# Mutating a nanobody against a Bacteroidota peptidyl-prolyl isomerase

The target is a peptidyl-prolyl cis-trans isomerase from Bacteroidota.

Target sequence: MRTTPSGLQYTILKKGSGPKAETGKEILLFETTSYRNGTVLYSNENSTSPVKVLIGGNQATQAVDEALVGMRAGEIKKIIAPPYLVKRKDYPENVHPDSTLVIKMILHKIL

Starting nanobody, numbered sequentially along the chain: QVQLQESGGGLVQPGGSLRLSCAASGTIDVGNRVGWYRQAPGKERELVASIQGLFFIDYAESVEGRFTISRDNVKNTLYLQMNSLKPEDTAMYYCRDMDTDSWGQGTQVTVSS

Predicted complex (target, then binder):
Amino acid sequence: MRTTPSGLQYTILKKGSGPKAETGKEILLFETTSYRNGTVLYSNENSTSPVKVLIGGNQATQAVDEALVGMRAGEIKKIIAPPYLVKRKDYPENVHPDSTLVIKMILHKIL
Amino acid sequence: QVQLQESGGGLVQPGGSLRLSCAASGTIDVGNRVGWYRQAPGKERELVASIQGLFFIDYAESVEGRFTISRDNVKNTLYLQMNSLKPEDTAMYYCRDMDTDSWGQGTQVTVSS
């Protein structure tokens, strides 16, 4: 488990291949977000549609946006994000504020 | 087929606030992208804000910093908090499940002195 300067913790569960994702690229992502105790808040792994994210486009949390940079297609990355990296303007209605979130990220494709 | 119903529109003065709600008749897959569109008289319908999951959010540039989209997956309800309203925000506002292409009937927002 590594920690970035922002305080984001991560580990790579599966290596990807091909070009690295970078700021300004659109990517397709599957992810599962849970509380630290393992309670799942959201997952699109069973959805027909991955999320499309413009890296650096203010469409994802700071944690996810940071973690996407340098991933390769097929990579699975687990991040542990403190509250200040997942707070947008407001928290979702059913998420406890000031929660540390665990996010399993599967980079499906770089567009 | 899940049906969508908007509420919370009305007449408000410039600088005011409104909170729109979109109630779904049943469960919406949390992975679906859902959003708010608006259509002003004589203009094309435009995407205002969308959310996929809980945390993947996109705003039109004209509303960023003033509007906040959120969803409550337990209540199957989508929200749009609109602050610092301007006359140019006057429009019919629609919610949409963008994965199923389902639309609500719309709620009117009018910003006028």

All structures and binding changes here come from a computational model that assesses predicted interfaces, and none is measured.

## Candidate 1: L54N

As far as binding the target goes, L54N is predicted to be strongly detrimental. In the starting design, L54 in the binder's CDR2 loop rests against target L41, Y42 and P92. With asparagine there, the binder cannot be placed reliably. Asparagine is close to leucine in size, so the likely problem is its polar amide, which would give up water to sit on a largely nonpolar patch. The starting design remains the running best.

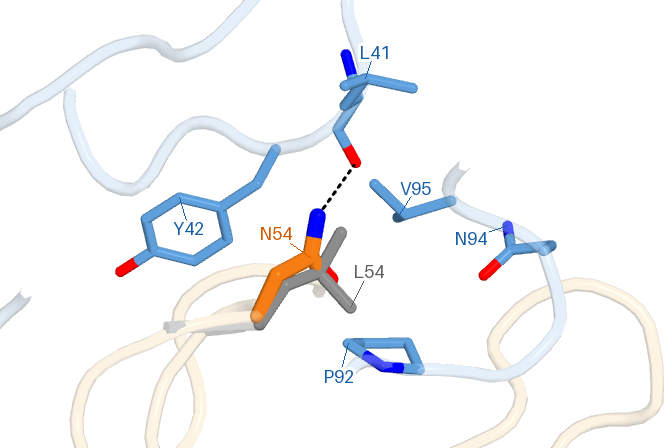
L54N beside target L41, Y42 and P92, with the old side chain in gray, the new one in orange and target residues in blue. In every panel, a dashed line is a polar contact in that particular model; the discussion ignores those that don't recur across predictions.

## Candidate 2: V30I and F56Y

Against the target, the form with V30I and F56Y is predicted to perform better than the running best. Binder residue 30, in CDR1, touches target Y42 before and after. In CDR2, Y56 keeps the phenylalanine's contacts with target L29, E31, V51, V53, A60 and V64, and adds a hydrogen bond to E31. Giving a carboxylate a partner while preserving ring packing plausibly helps, although neither mutation is tested alone. Both are carried forward.

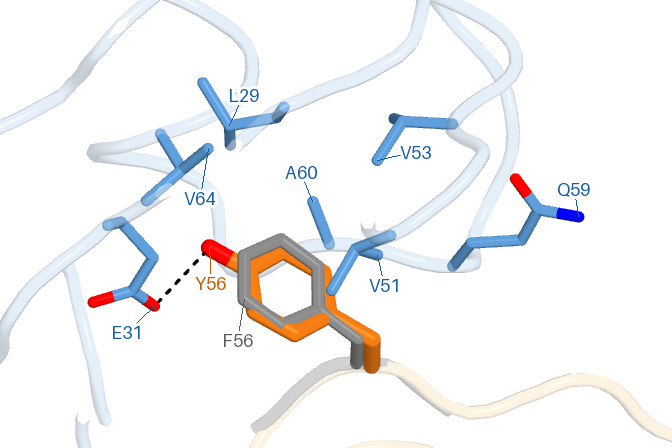
F56Y among target L29, E31, V51, V53, A60 and V64.

## Candidate 3: G31P, R33K and I57V

Predicted binding under G31P, R33K and I57V is improved. In CDR1, proline settles against target N44 and S47, which glycine only grazes, and may also stiffen the loop. Binder residue 33 makes no lasting contact in either form. In CDR2, V57 keeps the backbone hydrogen bond to target Q59 while its packing moves from target R88 to D90.

Elsewhere, binder Y59 gains a hydrogen bond to target D90, and binder F55 and T68 reach target Y91 and K89 respectively, while a few other contacts lapse. The credit cannot be divided here, and all three mutations are kept.

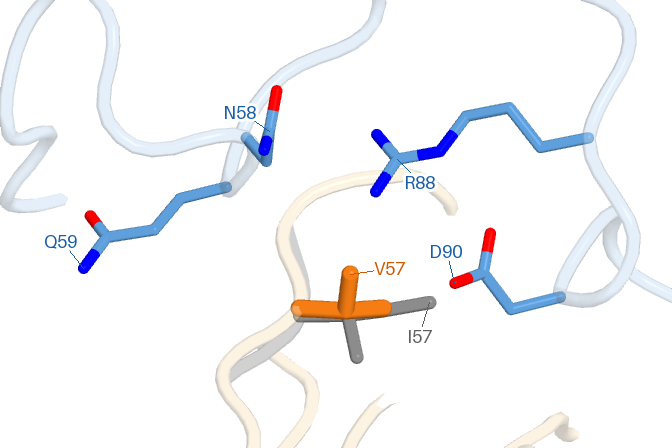
I57V near target Q59, R88 and D90.

## Candidate 4: N32D

For binding the target, N32D is predicted to be beneficial. The CDR1 asparagine has no stable partner, whereas aspartate lies against target Y42 and hydrogen bonds to it. A carboxylate is a good acceptor for a tyrosine hydroxyl, which probably outweighs the contacts lost between binder I30 and target Y42 and between binder P31 and target S47. D32 joins the running best.

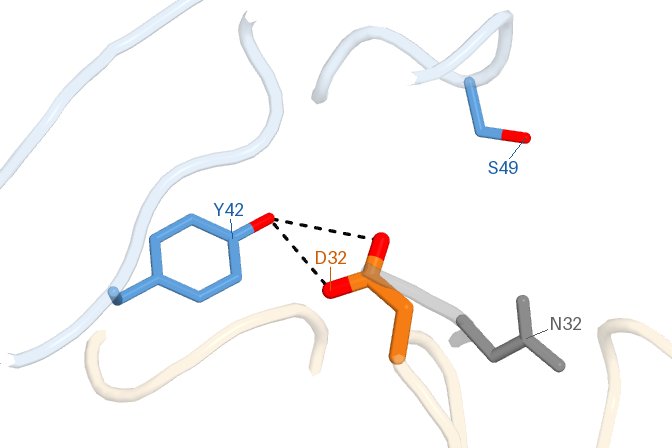
N32D with target Y42 and S49.

## Candidate 5: Q52V and G53Y

The form with Q52V and G53Y is expected to perform far worse than the running best. Binder Q52, in CDR2, hydrogen bonds to the backbone of target S49 and P50. Valine cannot, and keeps only the packing against target V51. The neighboring tyrosine reaches target Y42, N44 and V51 and bonds to the S49 backbone, but binder D32, F55 and V57 each lose a contact. The new interactions seem a poor exchange, and the pair is dropped.

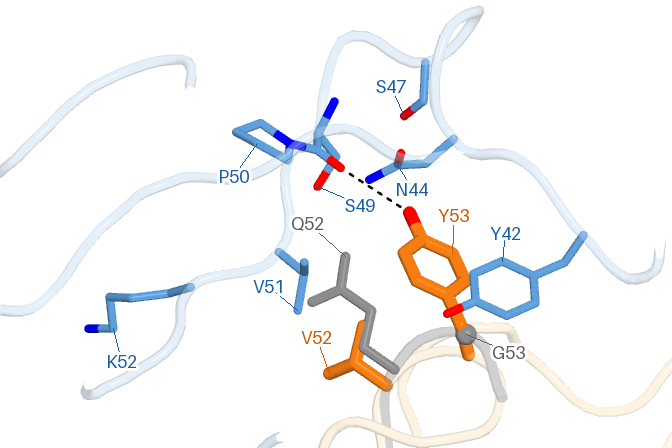
Q52V and G53Y beside target Y42, N44, S49, P50 and V51.

## Candidate 6: L54V and D58P

Modelled binding under L54V and D58P is severely impaired. Before these CDR2 mutations, binder L54 covers target L41, Y42 and P92, and binder D58 just brushes target Q59. Afterward, no dependable binding arrangement emerges. Valine may be too short for the patch, or proline may distort the backbone. Neither is kept.

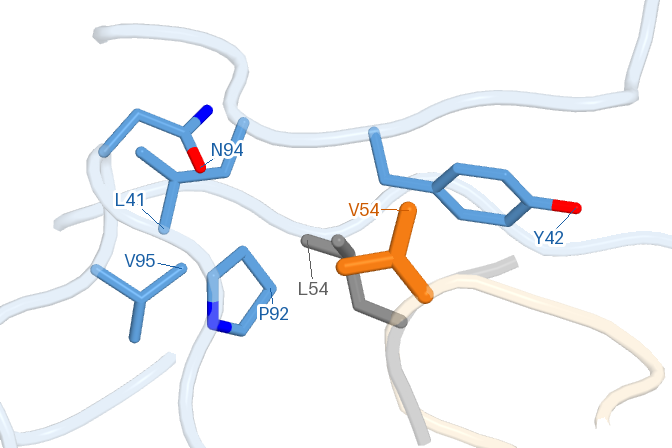
L54V near target L41, Y42 and P92.

## Candidate 7: L54Y

As far as predicted binding goes, L54Y is detrimental. Tyrosine retains leucine's three partners and adds packing and a hydrogen bond with target N94. However, binder F55 loses target Y91, and binder V57 trades its packing on target Q59 and D90 for R88. The larger ring apparently unsettles the rest of CDR2, so leucine stays.

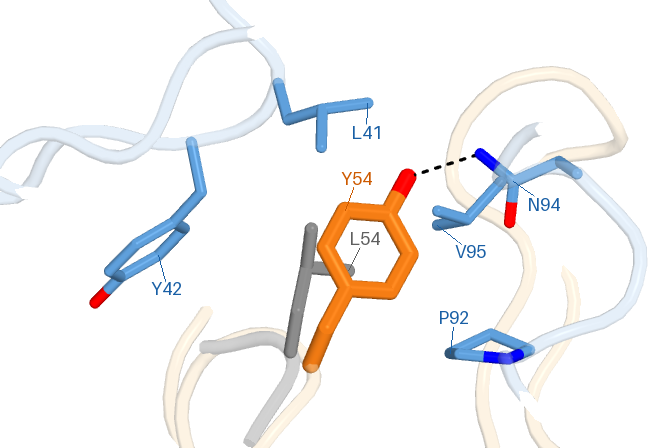
L54Y with target L41, Y42, P92 and N94.

## Candidate 8: Y59V

Against the target, the Y59V form is computed to perform far worse than the running best. Binder Y59, in CDR2, hydrogen bonds to target D90, while the short, nonpolar valine finds no consistent partner. Binder V57 also loses its packing on target Q59 and D90, and new contacts between binder F55 and target R88 do not compensate. Tyrosine, which may anchor this end of the loop, is retained.

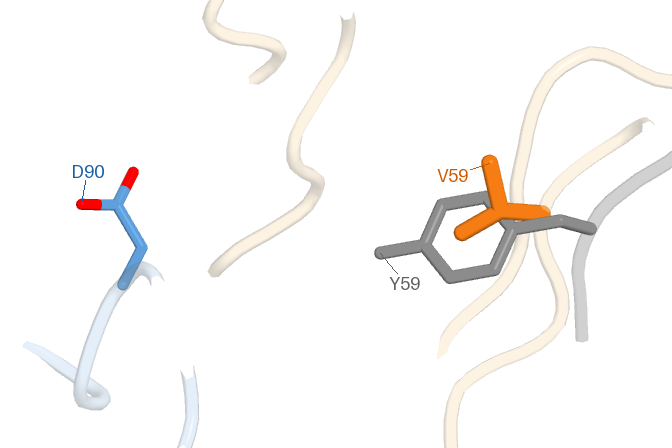
Y59V and target D90.

## Candidate 9: L54S and Y59S

Binding under L54S and Y59S is predicted to be greatly impaired. The complex is too uncertain for new contacts to be read. Serine presumably offers neither the nonpolar bulk that binder L54 lays on target L41, Y42 and P92 nor the reach that brings binder Y59 to target D90. Both mutations are discarded.

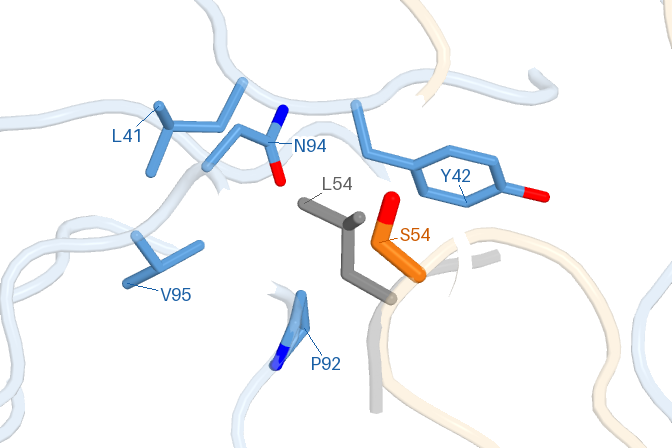
L54S beside target L41, Y42 and P92.

## Candidate 10: D32I and Q52Y

Where binding is concerned, D32I with Q52Y is predicted to be detrimental. Isoleucine gives up the aspartate's hydrogen bond to target Y42 and hardly meets the surface. Binder Y52 packs more broadly than glutamine and bonds to target N44 and the S49 backbone, but lacks the bond to P50. Binder D72 also parts from target E93. The lost hydrogen bonds may matter more than the added packing, and the running best stands.

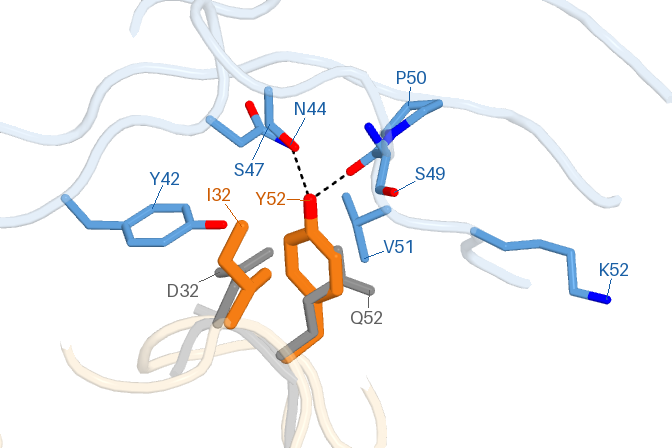
D32I and Q52Y among target Y42, N44, S49, P50 and V51.

## Candidate 11: Q52L, G53W and Y56R

The form with Q52L, G53W and Y56R is predicted to perform far worse than the running best. No trustworthy placement is found, so any explanation rests on the old contacts. Leucine cannot make glutamine's bonds to the target backbone, tryptophan adds bulk near target Y42, and arginine brings charge to a site that is mostly nonpolar apart from target E31. None is carried forward.

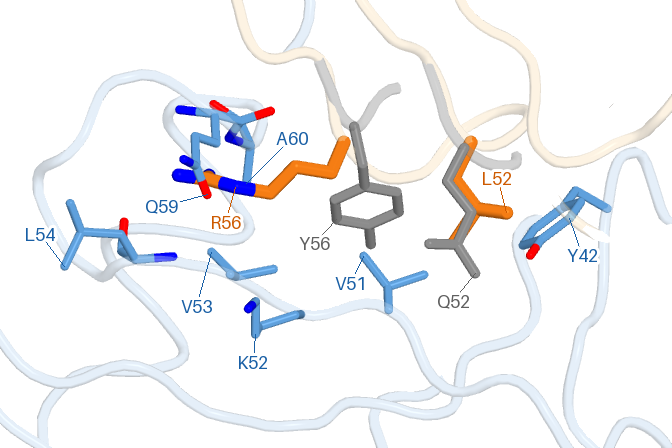
Y56R and Q52L, laid onto the earlier design's pose, near target Y42, V51, V53 and A60.

## Candidate 12: G53L

Computed binding under G53L is impaired. Binder G53 only skims target Y42, whereas leucine presses against target E31, Y42 and N44, and binder F55 and Y56 gain contacts too. These contacts do not explain the result. The loop may need glycine's small size or backbone freedom, and glycine stays.

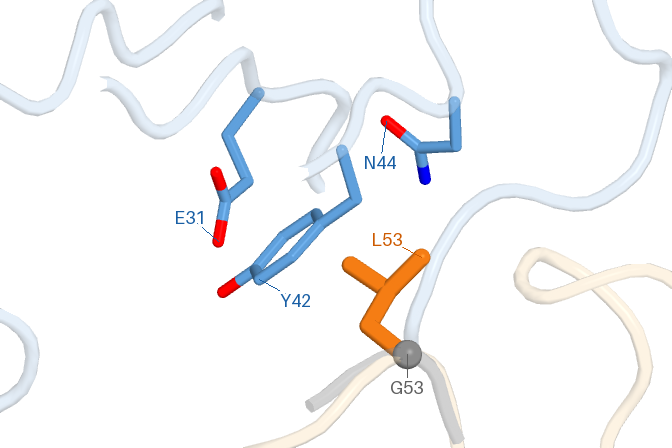
G53L with target E31, Y42 and N44.

## Candidate 13: D58H

As far as binding the target goes, D58H is predicted to be beneficial. Both side chains make only glancing contact with target Q59, so the contacts offer no clear reason. Removing a negative charge from a loop that faces target E31 and D90 is one possibility. H58 enters the running best.

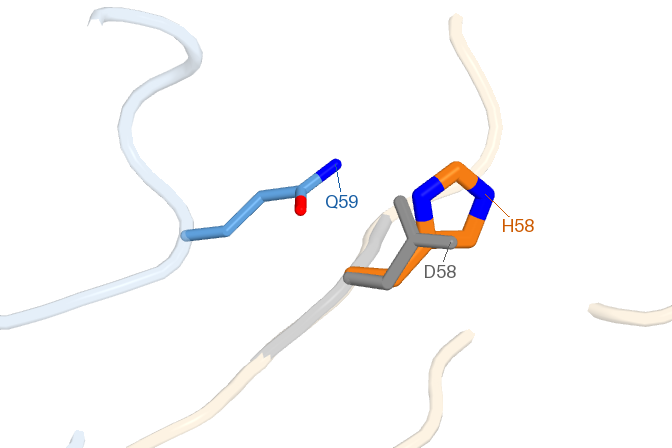
D58H beside target Q59.

## Candidate 14: G53Y

Against the target, the G53Y form is expected to perform far worse than the running best. Tyrosine again reaches target Y42, N44 and V51 and bonds to the S49 backbone. Meanwhile, binder Q52 loses its own bond to S49, and binder D32 loses its hold on Y42. Tested alone, the ring appears to displace useful neighbors, and it is rejected.

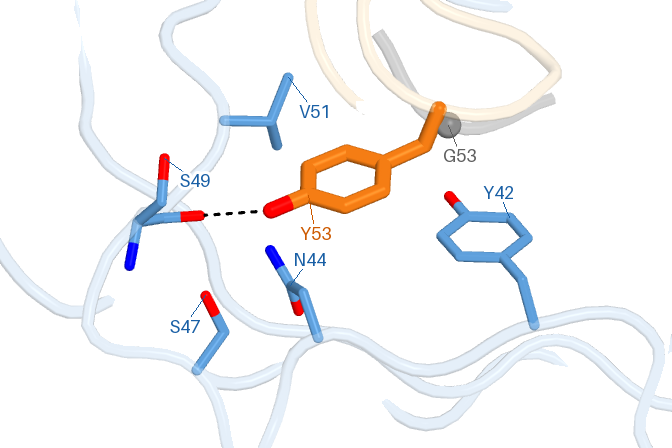
G53Y among target Y42, N44, S49 and V51.

## Candidate 15: Y56H and Y59F

Predicted binding under Y56H and Y59F is sharply impaired. Histidine keeps the hydrogen bond to target E31, but its smaller ring no longer touches target L29 or V53. Phenylalanine lacks the hydroxyl that bonds to target D90, and binder V57 loses its packing on target Q59. Either mutation could be responsible, and both tyrosines remain.

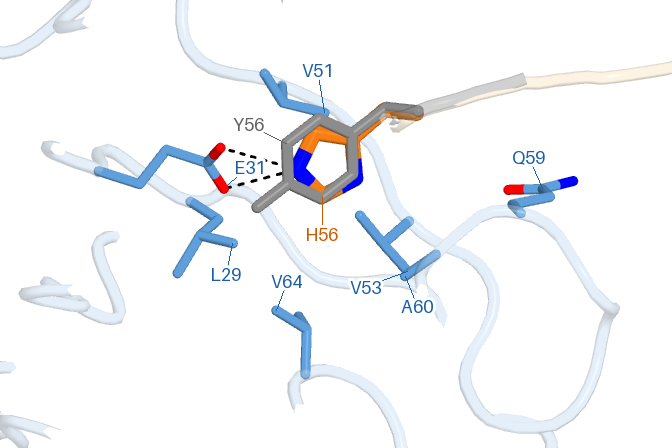
Y56H near target L29, E31, V51, V53 and A60.

## Candidate 16: D32N

For binding the target, D32N is predicted to be strongly detrimental. Restoring asparagine removes the hydrogen bond and packing with target Y42, and binder Q52 loses its bond to target S49, although binder I30 regains Y42. Because the two side chains have nearly the same shape, the carboxylate itself is probably what matters. D32 stays.

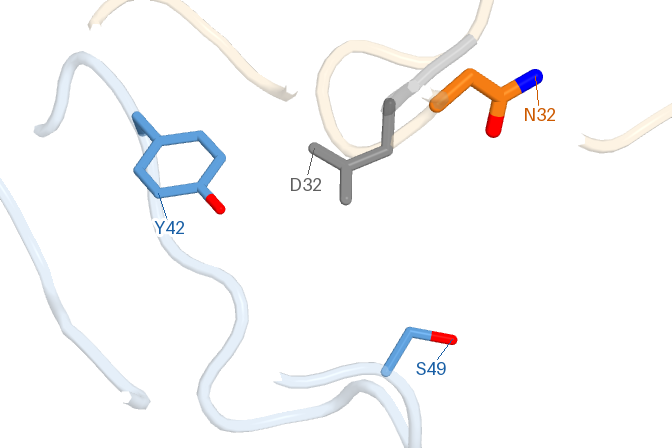
D32N with target Y42 and S49.

## Candidate 17: V57I

The V57I form is modelled as performing far worse than the running best. Isoleucine preserves the backbone hydrogen bond to target Q59 and the contact with target D90, losing only the packing on Q59. That small change hardly accounts for so large an effect, though the site may be too snug for an extra carbon. Valine is kept.

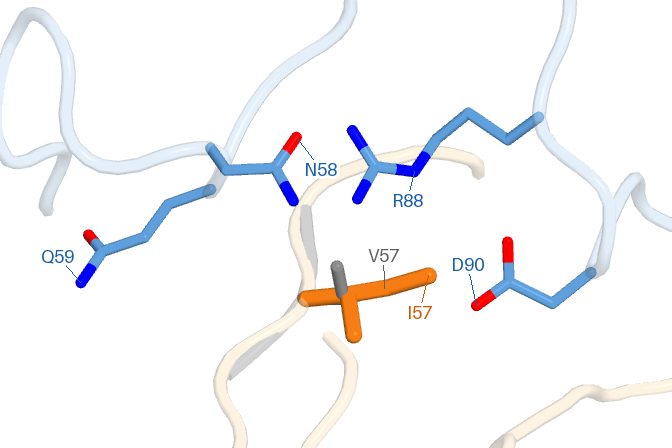
V57I near target Q59, R88 and D90.

## Candidate 18: D32S, F55L and V57P

Binding under D32S, F55L and V57P is predicted to be heavily impaired. Serine loses the bond to target Y42, and proline, which has no backbone NH, loses the bond to target Q59. Binder F55 lies against target T61, Y91, P92 and L101, but the nanobody shifts and leucine instead meets target V51, V53, Q59 and A60. Binder L54 also leaves target L41 and P92. No single mutation can be blamed, and all three are dropped.

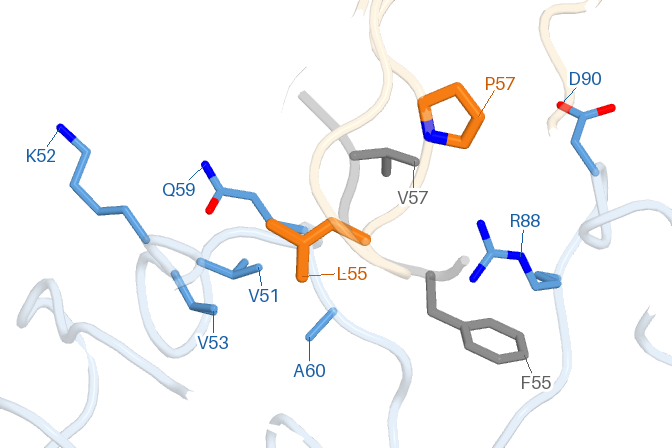
F55L and V57P with target V51, V53, Q59, A60, R88 and D90.

## The final design

The overall best is candidate 13, which carries V30I, G31P, N32D, R33K, F56Y, I57V and D58H. It is predicted to bind far better than the starting design, and its interface is modelled with confidence.

Final sequence: QVQLQESGGGLVQPGGSLRLSCAASGTIDIPDKVGWYRQAPGKERELVASIQGLFYVHYAESVEGRFTISRDNVKNTLYLQMNSLKPEDTAMYYCRDMDTDSWGQGTQVTVSS

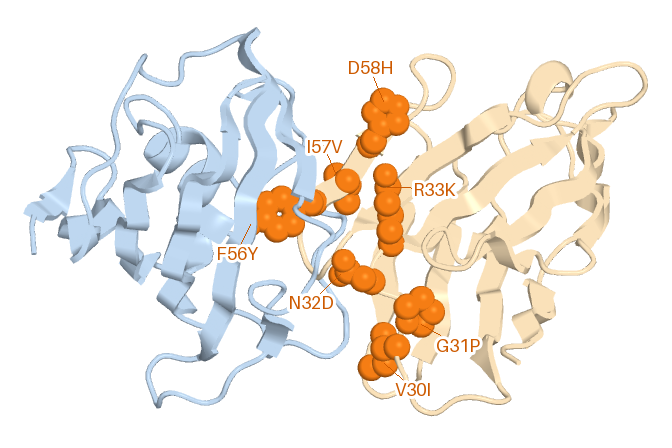
The final complex, with the target in pale blue, the binder in pale orange and side chains that differ from the start as orange spheres.

## What this target wants from a binder

The predictions favor an interface carried by CDR2. Its nonpolar core is a leucine at binder position 54, on target L41, Y42 and P92, followed by aromatic rings at 55 and 56. A compact valine suits position 57, whose backbone pairs with target Q59. Framework residues add support along target K89 to N94, including a salt bridge from binder R19 to target E93.

Around that core, the predictions favor well-placed polar groups: binder D32 for target Y42, binder Q52 for the backbone of target S49 and P50, and tyrosines at 56 and 59 for target E31 and D90. Histidine is preferred over aspartate at 58, for unclear reasons.

They disfavor bulky replacements for binder G53, polar or larger residues at 54, isoleucine at 57 in the final setting, and mutations that remove the hydrogen bonds above. Larger side chains at binder positions 52 to 54 can add contacts, yet every candidate carrying one is predicted to bind less well.